# Changing a minibinder against a Butyrivibrio adenylyltransferase/cytidyltransferase

The target is an adenylyltransferase/cytidyltransferase family protein from an unclassified Butyrivibrio.

Target sequence: MYKLGYTQGVYDMFHIGHLHIINNAAKRCEKLIVGVNSDSLVQQYKNKITVISQEDRAEIIRNLRSVNECVIVDTLDKVQLYEKYHFDAVFIGDDWKGDERWIQTEKDLKPYGVDVIYLPHTPNISSTLLRVEIPRRVDDI

Starting binder: DNAKEYAEEFLSFIKELGKKSKTALKLLLKNYEKYKELVSDEDEKVIVTIMMEAAKEILKENQ

Modelled complex:
């Protein structure tokens, strides 16, 4: 059980996968900070414009029961974020396990006593919803 | 198996969000409405529409 956890994302088109990571992170820490990528950060590394603004995305996230603090962030650099927020663990989906940047992030955070925790991720949300066979599609059955 | 649990979790999340902040639930709905307009994949449009309808029903119940 960590005193302060951190997780980060864009959170544009919030879905069950986002919810699972956040709730599972909250089970592992006493307080959870969630970083919402700024509009400029997303533009910088994805060459995309989000559907809703960073402020709107953050408003959704700050109102989640499992979230103690929501911050808009301009960097992916977890050491830089640690220097500001002093979290004890960073939570990320296990679809990132083995990624070279995250292996390096683990090494960079280790001297500060910060763990990187890989949580089970929820696969493609579209595929998951289709398997439920929602009742309003009665004609398709 | 997991598909039913995920649907129930998401419905519970929408209800909880709407109780805490109608504004936050409206923003979630707005996000999906805008996303639907940008998506070209018809299967993805269907899924987004289903999620939007769930949010709308909950907003009506909380009036």
């Amino acid at each position: 059980m960590y005193k302060l956890g951190y997780t980060q994302g864009v959170y544009d088109m919030f879905h069950i996968g986002h919810l699972h990571i956040i709730n599972n992170a909250a089970k592992r820490c006493e307080k959870l900070i969630v970083g919402v990528n700024s509009d400029s950060l997303v533009q910088q590394y994805k060459n995309k414009i989000t559907v809703i603004s960073q402020e709107d995305r953050a408003e959704i996230i700050r109102n989640l029961r499992s979230v103690n603090e929501c911050v808009i962030v301009d960097t992916l650099d977890k050491v830089q974020l640690y220097e500001k927020y002093h979290f004890d663990a960073v939570f990320i989906g296990d679809d990132w396990k083995g990624d070279e940047r995250w292996i390096q992030t683990e090494k960079d955070l280790k001297p500060y006593g910060v763990d990187v925790i890989y949580l089970p991720h929820t696969p493609n949300i579209s595929s998951t919803l289709l398997r439920v066979e929602i009742p309003r599609r009665v004609d398709d059955i | 198996d997991n598909a039913k649990e995920y649907a129930e979790e998401f419905l519970s999340f929408i209800k909880e969000l709407g109780k805490k902040s109608k504004t936050a639930l409206k923003l979630l709905l707005k996000n999906y409405e805008k996303y639907k307009e940008l998506v070209s994949d018809e299967d993805e449009k269907v899924i987004v529409t289903i999620m939007m309808e769930a949010a709308k029903e909950i907003l009506k119940e909380n009036q």

Nothing here was measured: the structures and all effects on binding are a model's predictions.

## Round 1: Y6N

Y6, in the binder's first helix, rests against target H20 and T122. Changing it to asparagine is predicted to be beneficial, and this design becomes the current lead. N6 touches target I16 instead, while binder I47 reaches target I125. The smaller residue may let the binder settle closer.

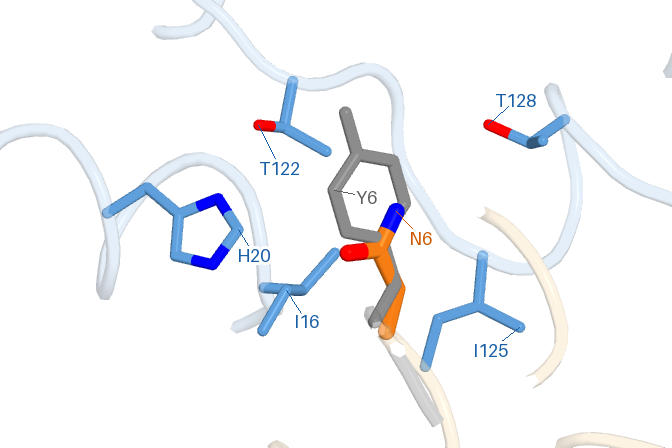
Y6N near target I16, H20 and T122, with the old side chain gray, the new one orange and target residues blue. Each close-up shows one of several predicted models, with close polar atoms joined by dashes; some don't hold up in repeat predictions, and the text doesn't count them.

## Round 2: L28E and E44Y

Binder L28, in helix 2, packs against target I60; E44, in helix 3, grazes target S126 and L130. The pair comes out far behind in the prediction. The model cannot place this binder reliably, so its contacts are unknown. Burying a charge against isoleucine is a plausible cost, but the tyrosine could also contribute.

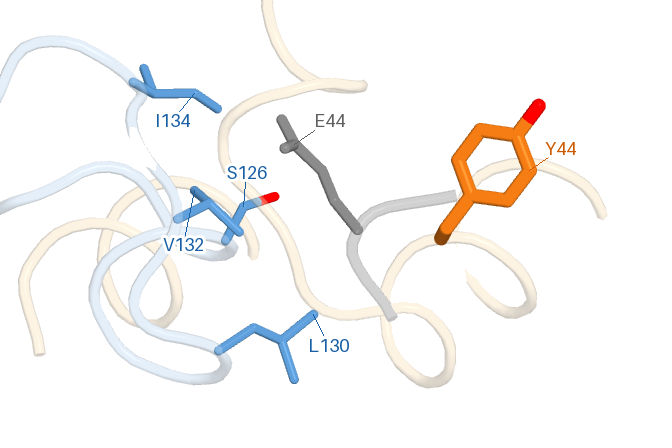
E44Y near target S126 and L130, with the variant laid onto the earlier design's pose.

## Round 3: F13V

The ring of binder F13, in helix 1, meets a hydrophobic patch of target F14, L19 and L64. With valine, the design is much less likely to bind, by the model. V13 reaches only L19, and binder E9 loses its packing on target H20. Valine seems too short to cover the patch.

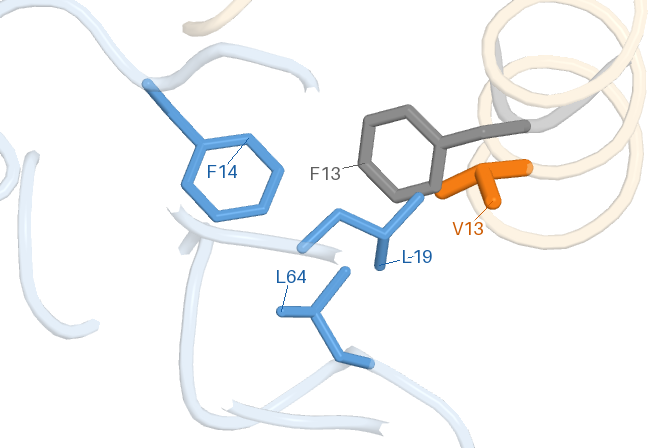
F13V beside target F14, L19 and L64.

## Round 4: F13L and E16D

Binder F13 covers that same patch, and nearby E16 forms a salt bridge with target R65. The predicted effect of the pair is strongly negative. D16 keeps the bridge, but L13, like valine, touches only L19. This suggests that hydrophobicity without a ring's breadth is insufficient, though D16 may share the cost.

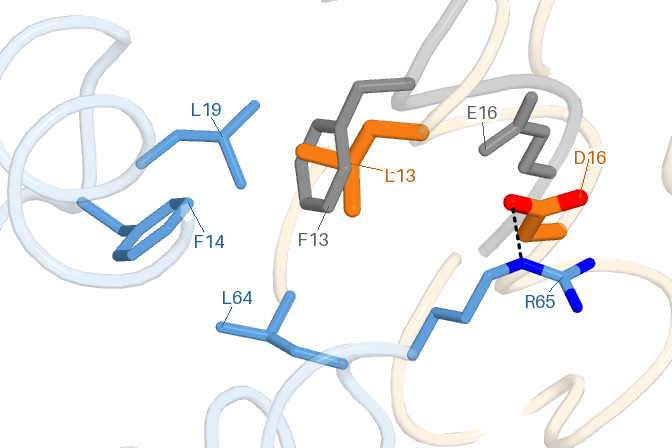
F13L and E16D with target F14, L19, L64 and R65.

## Round 5: K34T and D41Y

Binder K34, in helix 2, leans on target V51, while loop residue D41 has no lasting target contact. Together the changes are computed to be unfavorable. T34 still meets V51 and Y41 stays off the target, so the contacts offer no clear explanation.

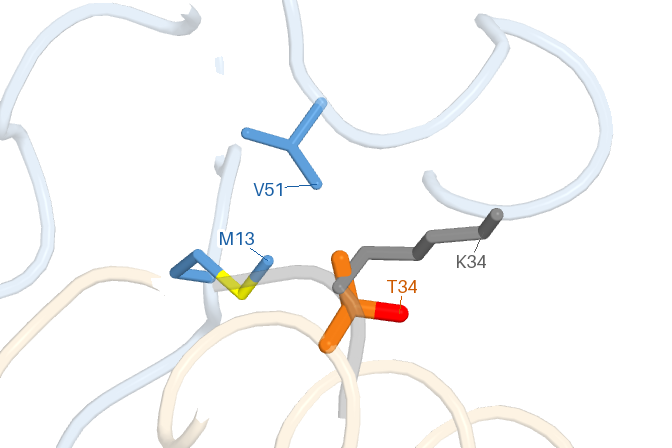
K34T near target M13 and V51.

## Round 6: L27R and K30M

In binder helix 2, L27 lies across target D56, E59 and I60, and K30 touches target I52. This pair is predicted to be strongly deleterious. R27 gains a salt bridge with D56 but leaves I60, and M30 only brushes I52 and D56. An exposed charge pair may be poor compensation for lost hydrophobic packing, although neither change is tested alone.

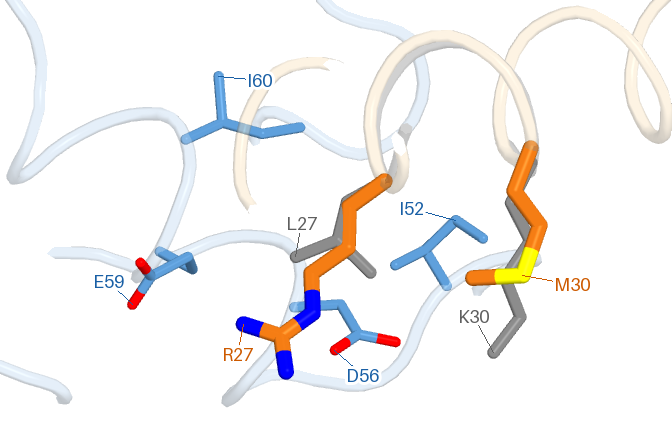
L27R and K30M facing target I52, D56, E59 and I60.

## Round 7: E16D

Now binder E16, the partner of target R65, is shortened by itself. The design comes out behind in the prediction. The salt bridge survives, but packing is lost between binder E9 and target H20, binder F10 and target F14, and binder I47 and target I125. Holding the bridge with a shorter side chain may pull helix 1 out of position.

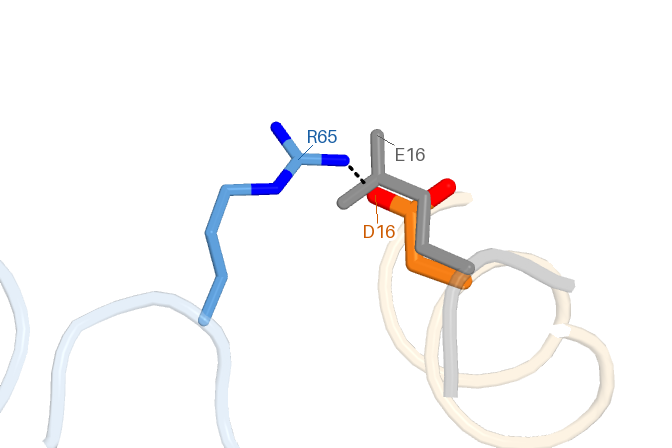
E16D beside target R65.

## Round 8: E44N

Binder E44 sits at the rim, skimming target S126 and L130. Asparagine is predicted to be neutral, and the current lead stays. N44 picks up target L129 while binder I47 loses target I125, perhaps an even trade.

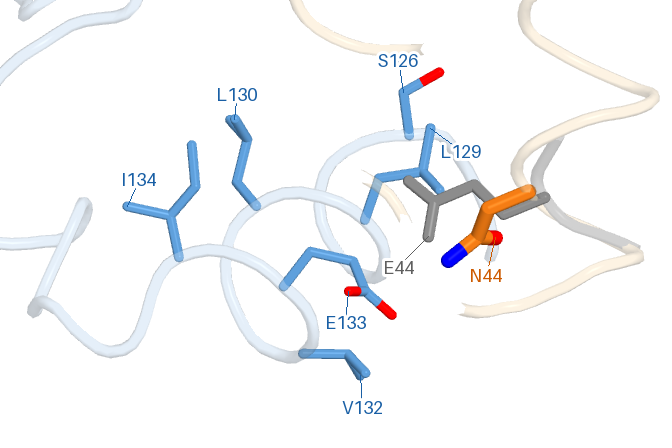
E44N near target S126, L129 and L130.

## Round 9: F10M and Y35Q

Binder F10, in helix 1, packs against target F14, H15 and I16; Y35, in helix 2, against target M13 and I134. The predicted effect is positive, and both changes enter the current lead. M10 retains H15 and I16, while Q35 meets M13 and target V51. Flexible side chains may fit these sites more easily than rings, but the credit cannot be divided.

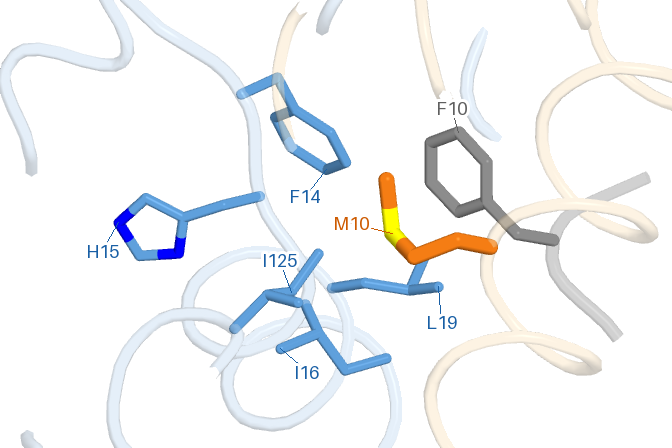
F10M beside target F14, H15 and I16.

## Round 10: L17Y

Binder L17, late in helix 1, rests on target N63. Tyrosine is computed to be highly unfavorable. Y17 adds packing on target L64 and a hydrogen bond to the backbone of target I60, yet binder E16 loses its bridge to target R65, and binder S21 leaves N63. The ring probably displaces its neighbors, so added contacts need not mean a better fit.

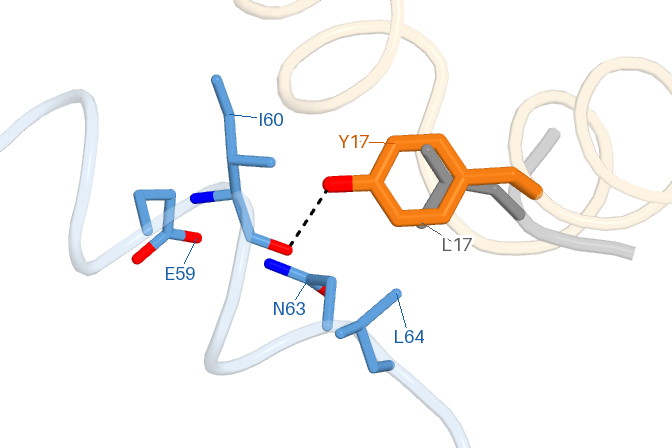
L17Y among target I60, N63 and L64.

## Round 11: K20R

Binder K20, at the end of helix 1, also touches target N63. With arginine the design is more likely to bind, by the model, and becomes the current lead. The binder shifts on the target, and R20 hydrogen-bonds to the N63 backbone and packs against target R65. Arginine's reach and hydrogen-bond donors plausibly anchor this end of the helix.

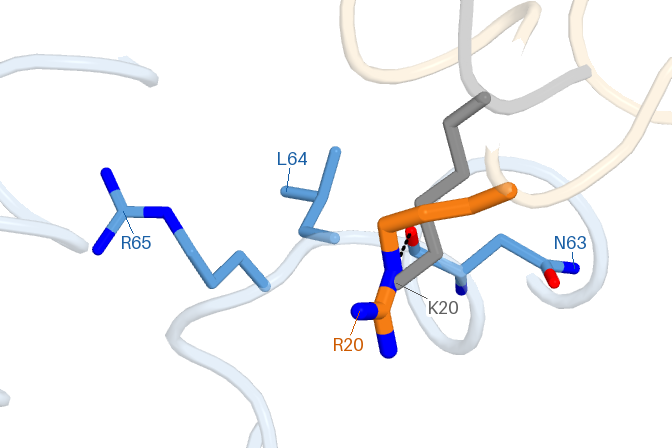
R20 replacing K20 beside target N63 and R65.

## Round 12: L17I and N31S

Binder L17 contacts target N63. N31, in helix 2, hydrogen-bonds to the side chain and backbone of target D12 and touches target I52. The prediction puts this pair behind. I17 adds target L64, but S31 keeps only I52; binder Y32 also loses target M13 and F14, and binder Q35 its bond to D12. Serine may be too short to support this network, though I17 could matter too.

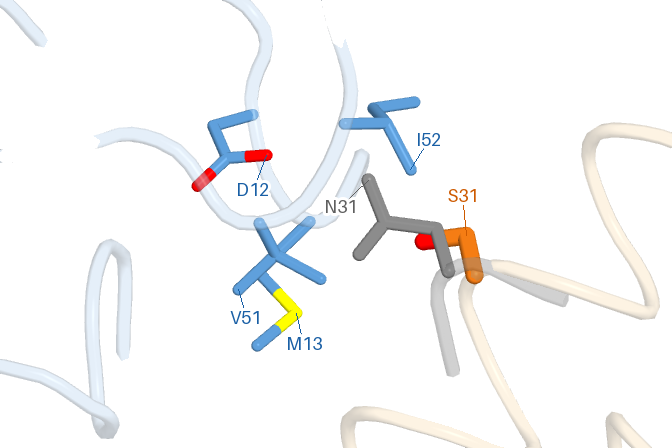
N31S near target D12, M13 and I52.

## Round 13: A3G

Binder A3, near the start of helix 1, only grazes target S126. Glycine makes essentially no predicted difference and is not kept. G3 brushes target I125, suggesting that this peripheral position contributes little.

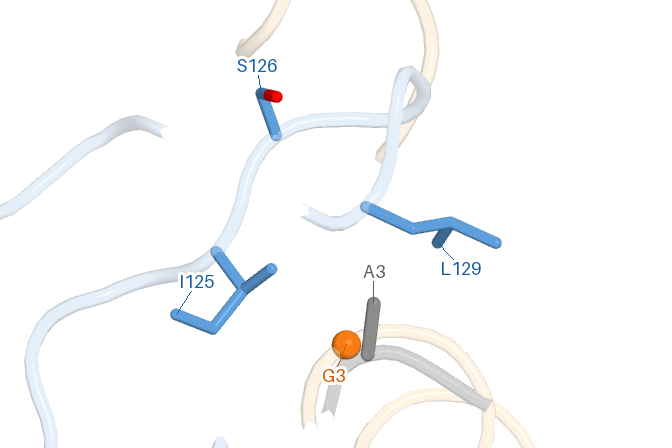
A3G near target I125 and S126.

## Round 14: N31D and V48L

Binder N31 bonds to target D12 and touches target I52, while V48, in helix 3, packs against target M13. The pair is computed to be favorable and joins the current lead. D31 hydrogen-bonds to the M13 backbone, despite lying near the like charge of D12, and L48 stays on M13. Binder A3 and N6 gain target L129 and I125, respectively. A snugger fit may outweigh the repulsion, but either change could be responsible.

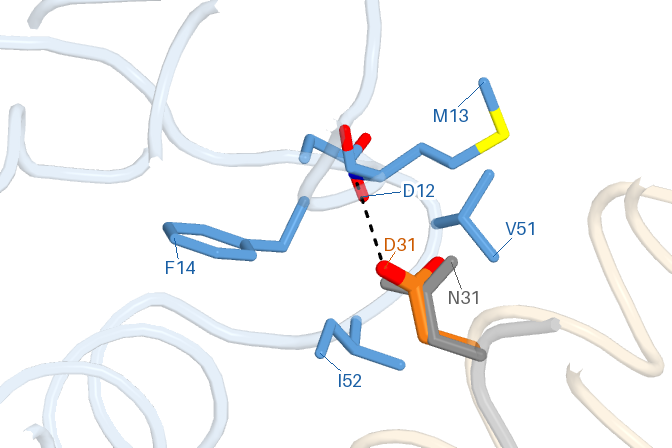
N31D beside target D12, M13 and I52.

## Round 15: E44N

In the current lead, binder E44 lightly touches target M13. Asparagine again comes out level in the prediction and is set aside. N44 skims target L130, and binder N6 loses target I125. The charge at position 44 appears dispensable.

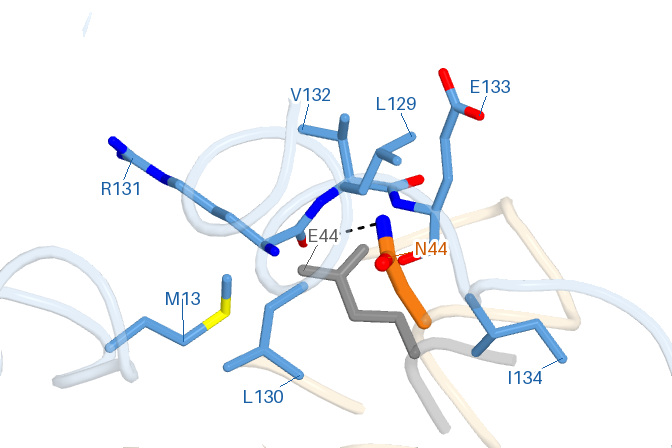
E44N near target M13 and L130.

## Round 16: L27A and D31S

Binder L27 spans target D56, E59 and I60, and D31 holds the backbone of target M13. These changes are predicted to be deleterious. A27 loses E59, and S31 bonds to the target D12 backbone instead. The same contacts of binder Y32 and Q35 vanish as in round 12, which casts suspicion on serine without clearing alanine.

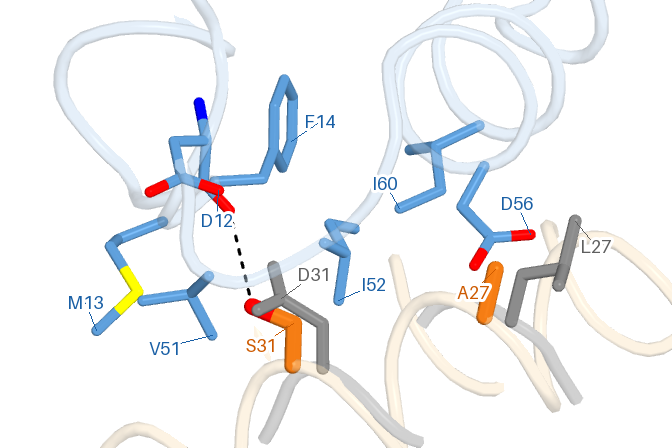
D31S and L27A with target D12, M13, D56 and I60.

## Round 17: F13W

Binder F13 still covers target F14, L19 and L64. The predicted effect of tryptophan is neutral, so phenylalanine stays. W13 reaches the whole patch, as valine and leucine did not, supporting a preference for an aromatic ring.

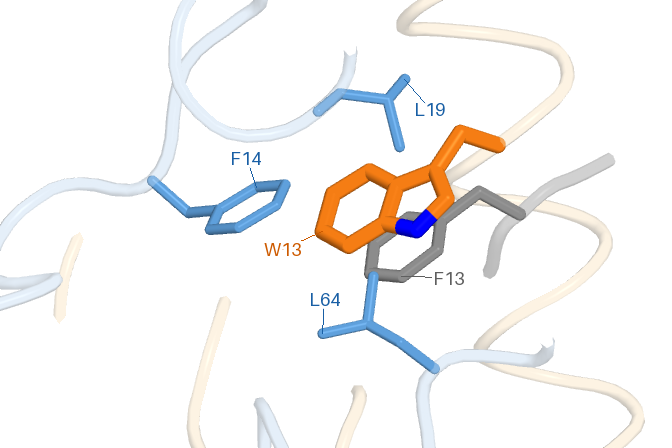
F13W against target F14, L19 and L64.

## Round 18: M10V

Binder M10 lies against target H15 and I16. By the model, valine makes the design far less likely to bind. V10 keeps I16 but loses H15, which both phenylalanine and methionine reached. Length probably matters here, and valine's branching also suits a helix poorly.

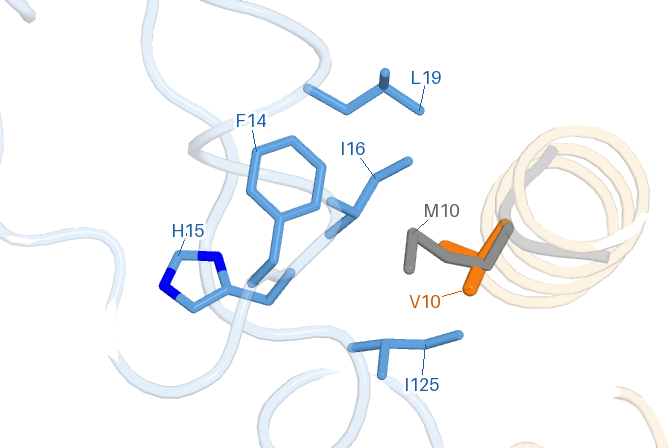
M10V near target H15 and I16.

## Round 19: D1S and E16D

D1, at the binder's tip, makes no persistent target contact; binder E16 pairs with target R65. The combination is predicted to be neutral and is not adopted. S1 grazes target E133, D16 keeps the bridge, and binder R20 sits near the like charge of R65. The cost seen in round 7 is absent, perhaps because of S1 or the changes accepted since.

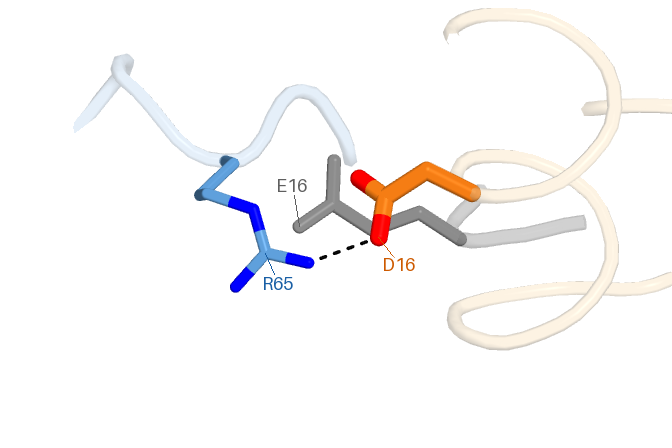
E16D next to target R65.

## The final design

The best design is the lead from round 14, carrying Y6N, F10M, K20R, N31D, Y35Q and V48L. It comes out far ahead of the start in the prediction, with a confidently modelled interface.

Final binder: DNAKENAEEMLSFIKELGKRSKTALKLLLKDYEKQKELVSDEDEKVILTIMMEAAKEILKENQ

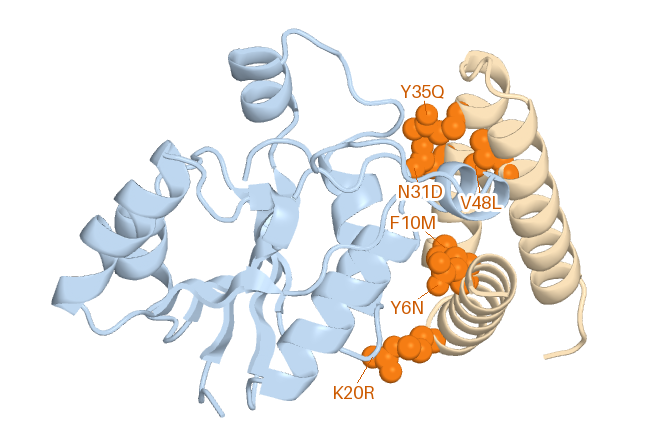
The final complex, target pale blue and binder pale orange, with side chains that differ from the start as orange spheres.

## What this target wants

On binder helix 1, the predictions favor an aromatic ring at 13 for target F14, L19 and L64, and a long hydrophobic side chain at 10 for target H15 and I16. They prefer asparagine to tyrosine at 6, and arginine at 20 for the target N63 backbone. An acid at 16 pairs with target R65, glutamate being the safer choice.

Evidence on helices 2 and 3 comes mostly from paired changes. It favors leucines at 27 and 28 over target I60, aspartate or asparagine at 31 and glutamine at 35 around target D12 and M13, and leucine at 48 against M13. Binder positions 3 and 44 look tolerant.

The predictions argue against valine at 10 or 13 and tyrosine at 17 and, less certainly, against leucine at 13, serine at 31, and charges replacing the leucines that cover target I60.